# Shaping a nanobody against a T9SS sorting domain

The target is a T9SS type A sorting domain-containing protein from an uncultured Chryseobacterium species.

Target sequence: MRRTILATNDVKADADNWVIYPNPSSAGEKLYIKTKNSRNLTVTVSDMSGRVIEKPSLSEEGNGTLRINHHLEKGVYMLQVSDGKESKSSKLIIK

Starting nanobody, numbered sequentially along its chain: QVQLQESGGGLVQAGGSLRLSCAASGNTDSILAMGWYRQAPGKEREFVAAIFWDDDTYYADSVKGRFTISRDNAKNTVYLQMNSLKPEDTAVYYCASGNPEYWGQGTQVTVSS

Modelled complex:
Amino acid sequence: MRRTILATNDVKADADNWVIYPNPSSAGEKLYIKTKNSRNLTVTVSDMSGRVIEKPSLSEEGNGTLRINHHLEKGVYMLQVSDGKESKSSKLIIK
Amino acid sequence: QVQLQESGGGLVQAGGSLRLSCAASGNTDSILAMGWYRQAPGKEREFVAAIFWDDDTYYADSVKGRFTISRDNAKNTVYLQMNSLKPEDTAVYYCASGNPEYWGQGTQVTVSS
């Protein structure tokens, strides 16, 4: 882990290796991760209070695309993607 | 910081075509995806199309076969070719980056019957 001396957020900045789309997503719309070369990705979905809601399975769709098999209702969530080495969280909006 | 600037919006008759452009500037080297969203009056913003670092593409069902997203990496510019336009395509179209997330100011597209 590399630390930036001048920053108050001292976690190692991830090289972003994946994109979650669409976001915002409509209810009933499929949700995907497009990834460069990562293996063993896991997804954890939390509400805005930090409570874990779901750990959806991922289905391979080819060409670096994984479908997130979620059952989320409308709302705003935090979605954490991890490759076992590093993780990144982003806001997910289901409309 | 990344700045996204849309252009190419306007008024067009149903059945017509427009090409939107989105120029990216600033620290663009870590952007993994570029795309388009749109928002009609009184509706929530909806996804339209995306293009990824490997030129793979993804389209909303409502525009598939009519819209084409493409990229010119030498110009750091993404295009949305919109053909066979319908009145329901009327909206403000926003360019966005997918990771990291940046948004343009939007360009109005109005399709009259």

Every structure and effect on binding here is a computed prediction, presumably a reasonable guess, and none has been measured.

## 1. L32D

In CDR1, the binder's L32 rests against the target's D16, N17, W18 and V19. What happens if it becomes an aspartate, L32D?

The change is expected to hurt, so the starting design remains the current lead. D32 forms a salt bridge with the target's K36 but gives up the leucine's packing, and an exposed charge pair probably cannot repay that loss.

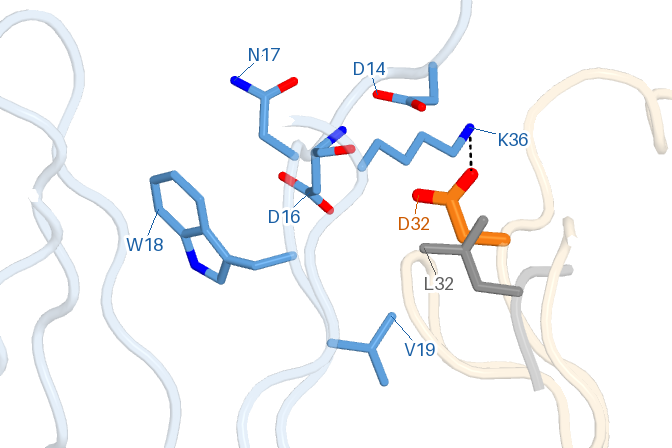
L32D beside the target's D16, N17, W18, V19 and K36, with the old side chain gray, the new one orange and target residues blue. Throughout, dashed lines are the polar contacts of just the one model drawn; the text follows the consensus of the predictions, so the two can differ.

## 2. D29S, L32D and G98L

The binder's D29 in CDR1 has no steady contact, L32 covers the target's D16 to V19, and G98 in CDR3 only grazes V19. How do D29S, L32D and G98L fare together?

They are expected to help greatly, and all three enter the current lead. The pose shifts. S29 stays free, D32 pairs with the target's K36, and the binder's L98 and W53 settle on V19, although its A33 and Y37 lose contacts. Fresh hydrophobic cover for V19 may replace what L32 supplied, but this round cannot divide the credit.

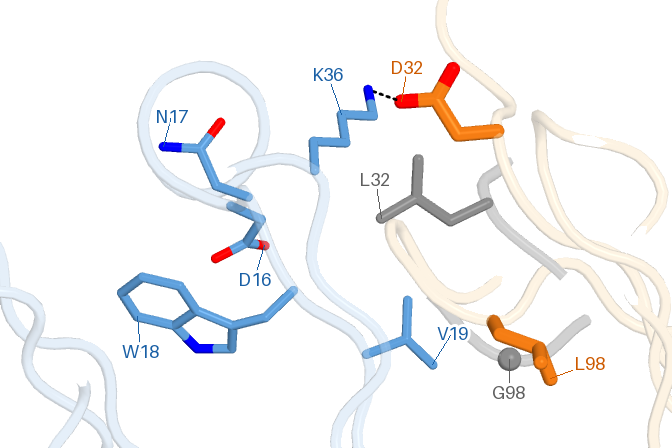
L32D and G98L with the target's D16, N17, W18, V19 and K36.

## 3. I31V

The binder's I31 in CDR1 makes no lasting contact with the target. Does trimming it by one carbon, I31V, matter?

It is expected to help, and V31 is carried forward. The valine merely brushes the target's A15, but the pose shifts: the binder's S30 and N99 gain backbone hydrogen bonds to A15 and D16 respectively, while N99 lets go of W18. The smaller side chain may let the loops sit closer.

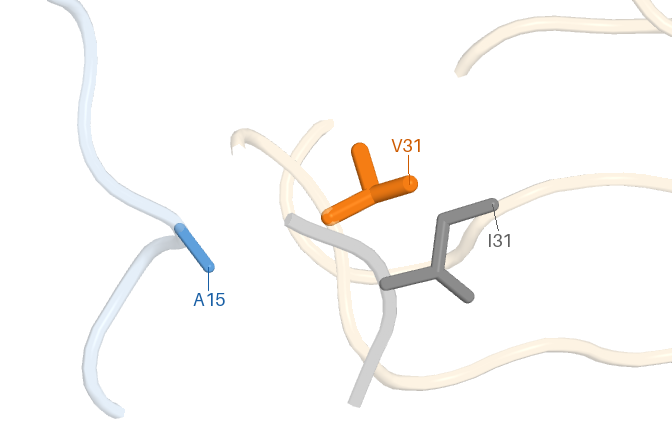
I31V next to the target's A15.

## 4. S30N, F52T and Y58R

The binder's S30 meets the target's A13 and A15. In CDR2, F52 lies on the target's V19, Y21 and K34, while Y58 lies on Y21 and P22 and hydrogen-bonds to E29. What comes of S30N, F52T and Y58R?

This set is expected to hurt badly and is dropped. In a shifted pose, N30 loses touch, T52 misses V19, and R58 contacts the target's Y21, Y32 and T65. Removing aromatic rings from the target's strand surface is a plausible cost, though no change is isolated.

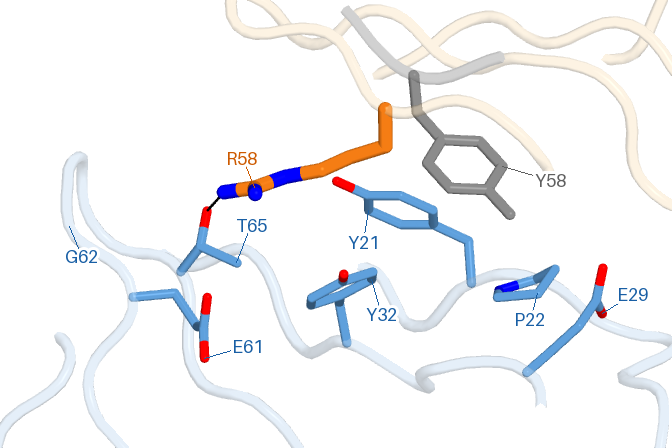
Y58R among the target's Y21, P22, E29, Y32 and T65.

## 5. L98G

The binder's L98 sits on the target's V19. What if L98G restores the original glycine?

Reverting is expected to hurt severely, so leucine stays. G98 only skims the target's D16 and V19, and the backbone bonds to A15 and D16 vanish, although the binder's Y37 regains contacts. This single change suggests that hydrophobic bulk at 98 contributed to the gain in round 2.

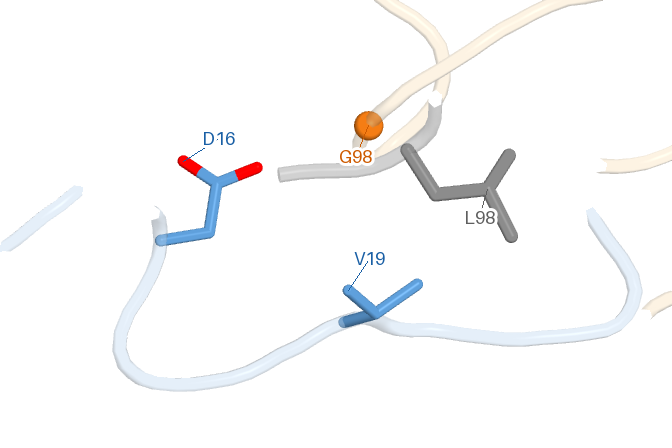
L98G facing the target's D16 and V19.

## 6. N27F, Y58L and L98F

The binder's N27 in CDR1 just reaches the target's A13, Y58 engages Y21, P22 and E29, and L98 covers V19. How does the interface take N27F, Y58L and L98F?

The trio is expected to hurt a great deal, and the current lead stands. No reliable pose emerges, so there are no contacts to show which change is responsible.

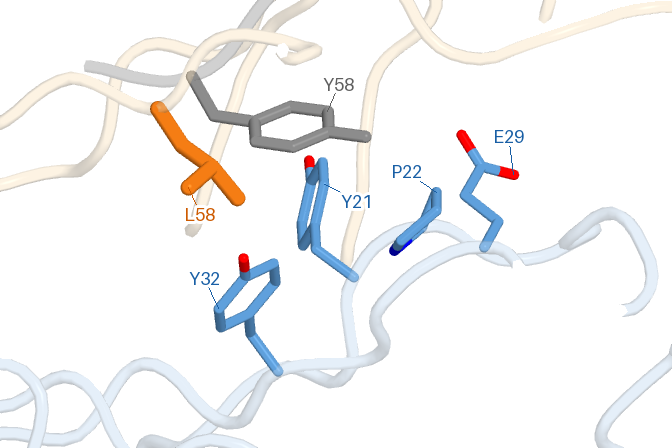
Y58L with the target's Y21, P22, E29 and Y32.

## 7. N99R

In CDR3, the binder's N99 hydrogen-bonds to the backbone of the target's D16 and lies against D16 and V19. What does a long, positive side chain do here, with N99R?

Arginine is expected to hurt sharply and is not kept. R99 still bonds to the D16 backbone, but the backbone-to-backbone pairing is gone and its charge comes close to the target's K36. That repulsion may outweigh any attraction to the acidic D16.

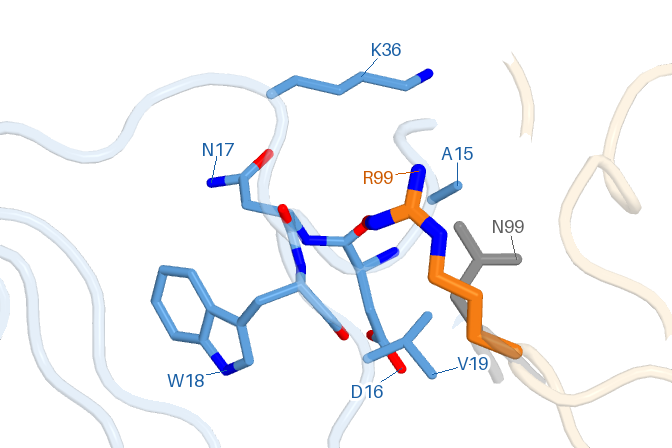
N99R near the target's D16, N17, V19 and K36.

## 8. S29Y

The binder's S29 has no steady partner on the target. What would a large aromatic residue, S29Y, do in its place?

The change is expected to hurt considerably, and serine remains. Y29 finds no partner either, while the binder's S30 and N99 lose their backbone pairing with the target's A15 and D16. Direct contacts do not explain this result; the tyrosine may alter the shape of CDR1.

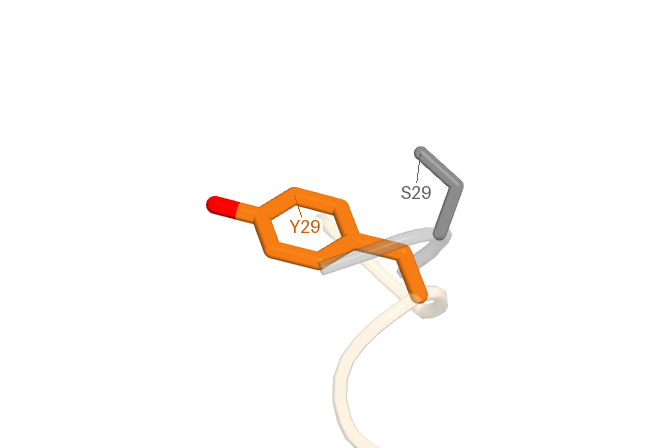
S29Y, with no target residue close enough to draw.

## 9. W53S

The binder's W53 in CDR2 spreads across the target's V19, K34, T35 and K36. How does the small, polar replacement W53S compare?

Serine is expected to hurt greatly, so tryptophan stays. The variant has no dependable pose. A broad ring can cover both a valine and the hydrocarbon stems of lysines, and serine is presumably too small for that job.

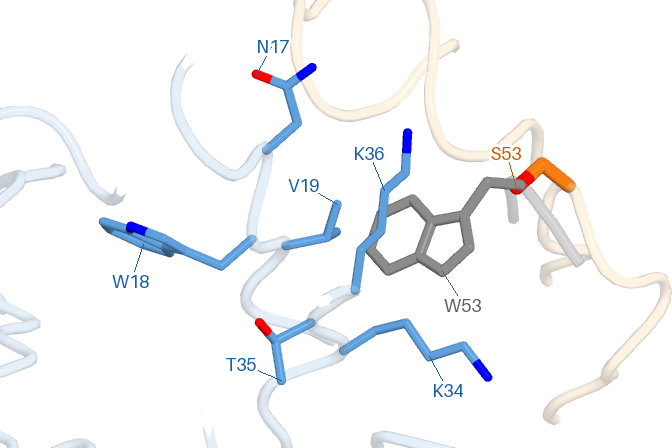
W53S with the target's V19, K34, T35 and K36.

## 10. N99W

The binder's N99 touches the target's V19 and bonds to the backbone of D16. What about a bulky, uncharged ring here, N99W?

It is expected to hurt, though less than arginine, and is left behind. W99 lies against the target's K88 instead of D16 and V19. A compact polar residue seems to fit beside D16 better than either large replacement.

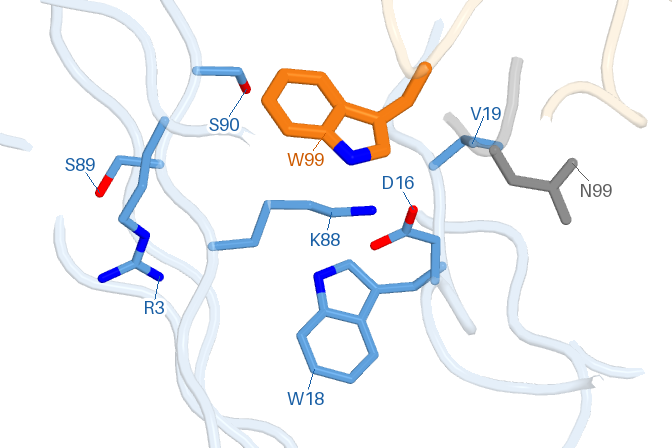
N99W with the target's D16, V19 and K88.

## 11. F52I, D54F and L98V

The binder's F52 covers the target's V19, Y21 and K34, and L98 also covers V19. D54 in CDR2 forms a salt bridge with the target's K34 and a hydrogen bond with N63. What follows from F52I, D54F and L98V?

Together they are expected to hurt severely, and none is kept. No trustworthy pose is found. The set removes a charge pair and shrinks side chains over V19, and either could be costly.

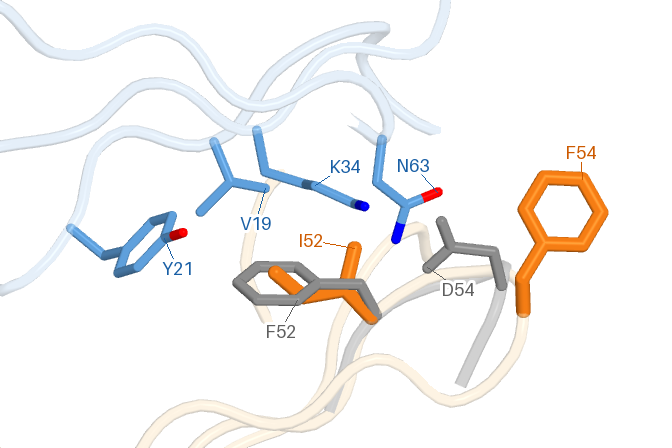
F52I and D54F, laid onto the earlier design's pose, with the target's V19, Y21, K34 and N63.

## 12. W53E

Besides the target's V19 and T35, the binder's W53 touches the positively charged K34 and K36. How does a negative side chain, W53E, fare between them?

Glutamate is expected to hurt badly, leaving the current lead unchanged. As with serine, no convincing pose appears. Opposite charge apparently cannot substitute for the tryptophan's broad packing surface.

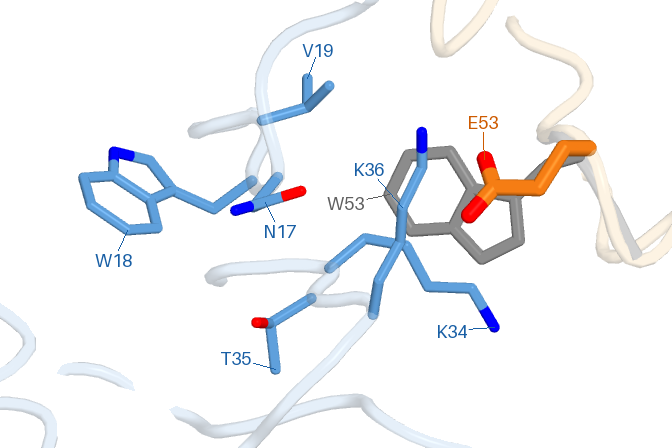
W53E, laid onto the earlier design's pose, with the target's V19, K34, T35 and K36.

## 13. Y58E

The binder's Y58 rests on the target's Y21 and P22 and hydrogen-bonds to E29. What does Y58E do on its own?

This change is expected to hurt a lot and is discarded. E58 keeps contact with Y21 but loses P22 and E29, and the binder's D54 parts from the target's N63. The ring probably suits this aromatic and proline surface, and a negative charge near E29 may add to the cost.

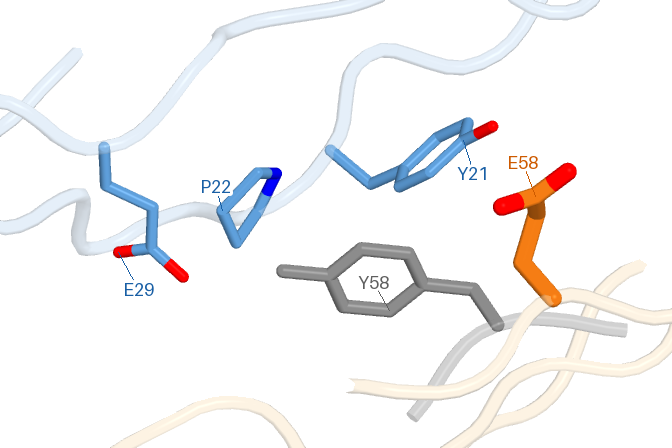
Y58E beside the target's Y21, P22 and E29.

## 14. V31L, Y58I and N99M

The binder's V31 lightly touches the target's A15, Y58 meets Y21, P22 and E29, and N99 bonds to D16. Where do the aliphatic replacements V31L, Y58I and N99M lead?

The combination is expected to hurt heavily and is not adopted. The pose shifts, L31 makes no steady contact, and I58 retains only Y21. M99 lies on D16 and V19 without hydrogen bonds. Lost polar contacts may be to blame, but the changes cannot be separated.

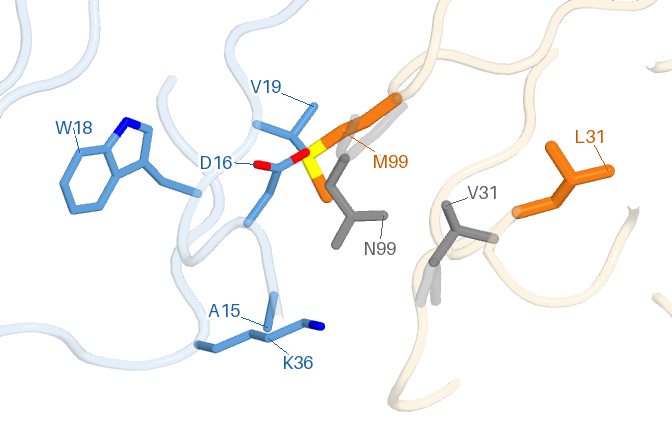
N99M and V31L with the target's A15, D16, V19 and K36.

## 15. P100Q

In CDR3, the binder's P100 leans on the target's D16. What happens when P100Q swaps its rigid ring for a flexible amide side chain?

Glutamine is expected to help and joins the current lead. Q100 hydrogen-bonds to the backbone of the target's N23, the binder's A33 returns to V19, and N99 gains a new bond to D16. Removing proline may free the loop to reach these partners. The backbone pairings with A15 and D16 disappear, so they seem not to be essential.

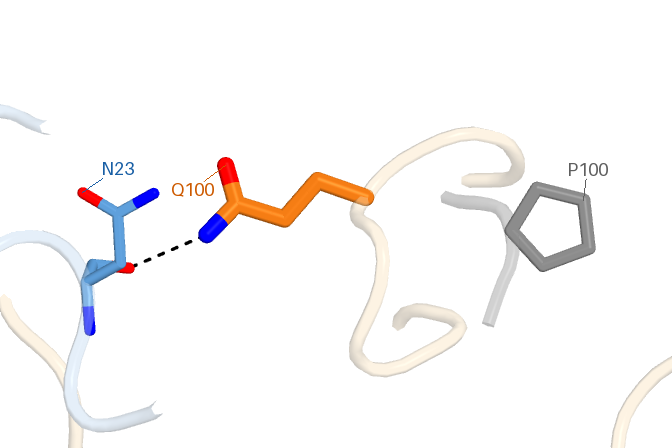
P100Q and the target's N23, with the old binder laid onto the new pose.

## 16. W53S, D56F and E101R

The binder's W53 spans the target's V19 and K34 to K36, D56 in CDR2 pairs with K34 and N63, and E101 in CDR3 has no steady contact. What is the effect of W53S, D56F and E101R?

These changes are expected to hurt greatly and are set aside. The binder takes a different pose, with F56 on the target's K91 and I93 and neither S53 nor R101 engaged. W53S was costly alone, so this says little about the other two.

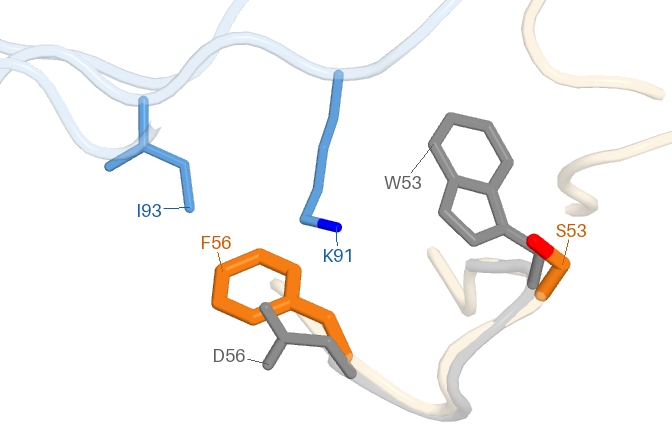
W53S and D56F with the target's K91 and I93, the old binder laid onto the new pose.

## 17. W53L, D54N and N99Y

The binder's W53 covers the target's V19 and K34 to K36, D54 pairs with K34 and N63, and N99 bonds to D16. How do W53L, D54N and N99Y perform?

The set is expected to hurt severely, so the current lead holds. No credible pose results. Less surface at 53, no charge at 54 and more bulk at 99 could each contribute.

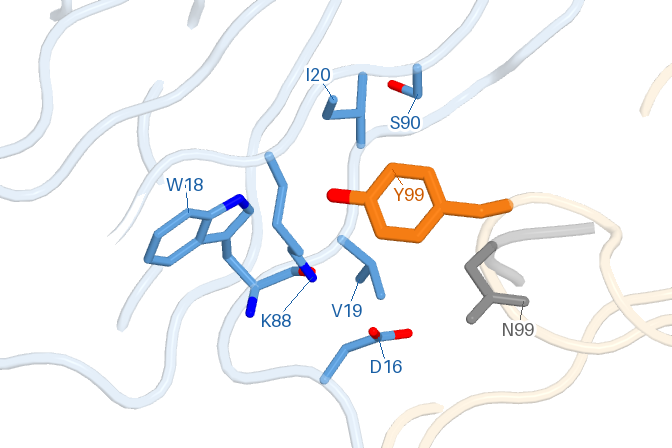
N99Y, laid onto the earlier design's pose, with the target's D16, W18, V19 and K88.

## What this target wants

The best design comes from round 15 and carries D29S, I31V, L32D, G98L and P100Q. It is predicted to bind far better than the start, with a confidently modelled interface.

Final sequence: QVQLQESGGGLVQAGGSLRLSCAASGNTSSVDAMGWYRQAPGKEREFVAAIFWDDDTYYADSVKGRFTISRDNAKNTVYLQMNSLKPEDTAVYYCASLNQEYWGQGTQVTVSS

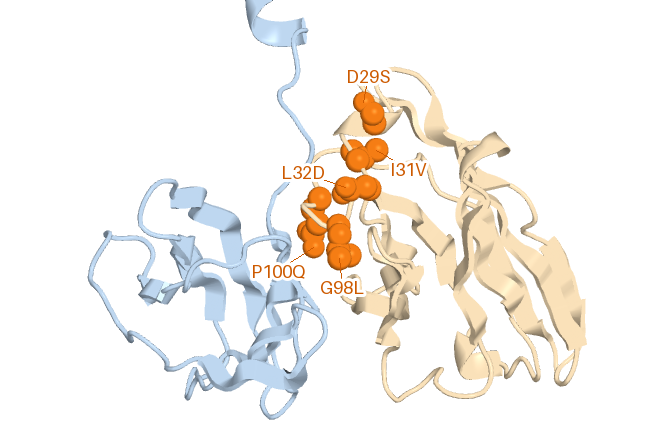
The whole final complex, with the target pale blue, the binder pale orange and side chains that differ from the start as orange spheres.

The predictions favor hydrophobic cover over the target's strand residues V19 and Y21. The binder's A33, F52, W53 and L98 gather on V19, while F52 and Y58 meet Y21, and Y58 and the framework's F47 meet P22. Single changes give the clearest support for tryptophan at 53, tyrosine at 58 and leucine at 98.

Around that core, the predicted interface pairs the binder's D54 and D56 with the target's K34 and N63, and its D32 with K36. These charges are less well established: D54 and D56 change only in combinations, and L32D alone is expected to hurt. In CDR3, the predictions favor a compact asparagine at 99 beside the target's D16, and a glutamine at 100 that reaches the N23 backbone. In CDR1, they prefer serine to tyrosine at 29 and valine to isoleucine at 31.

They argue against large side chains at the binder's 29 and 99, positive charge close to the target's K36, and trading the packing of the binder's aromatic rings for a charge.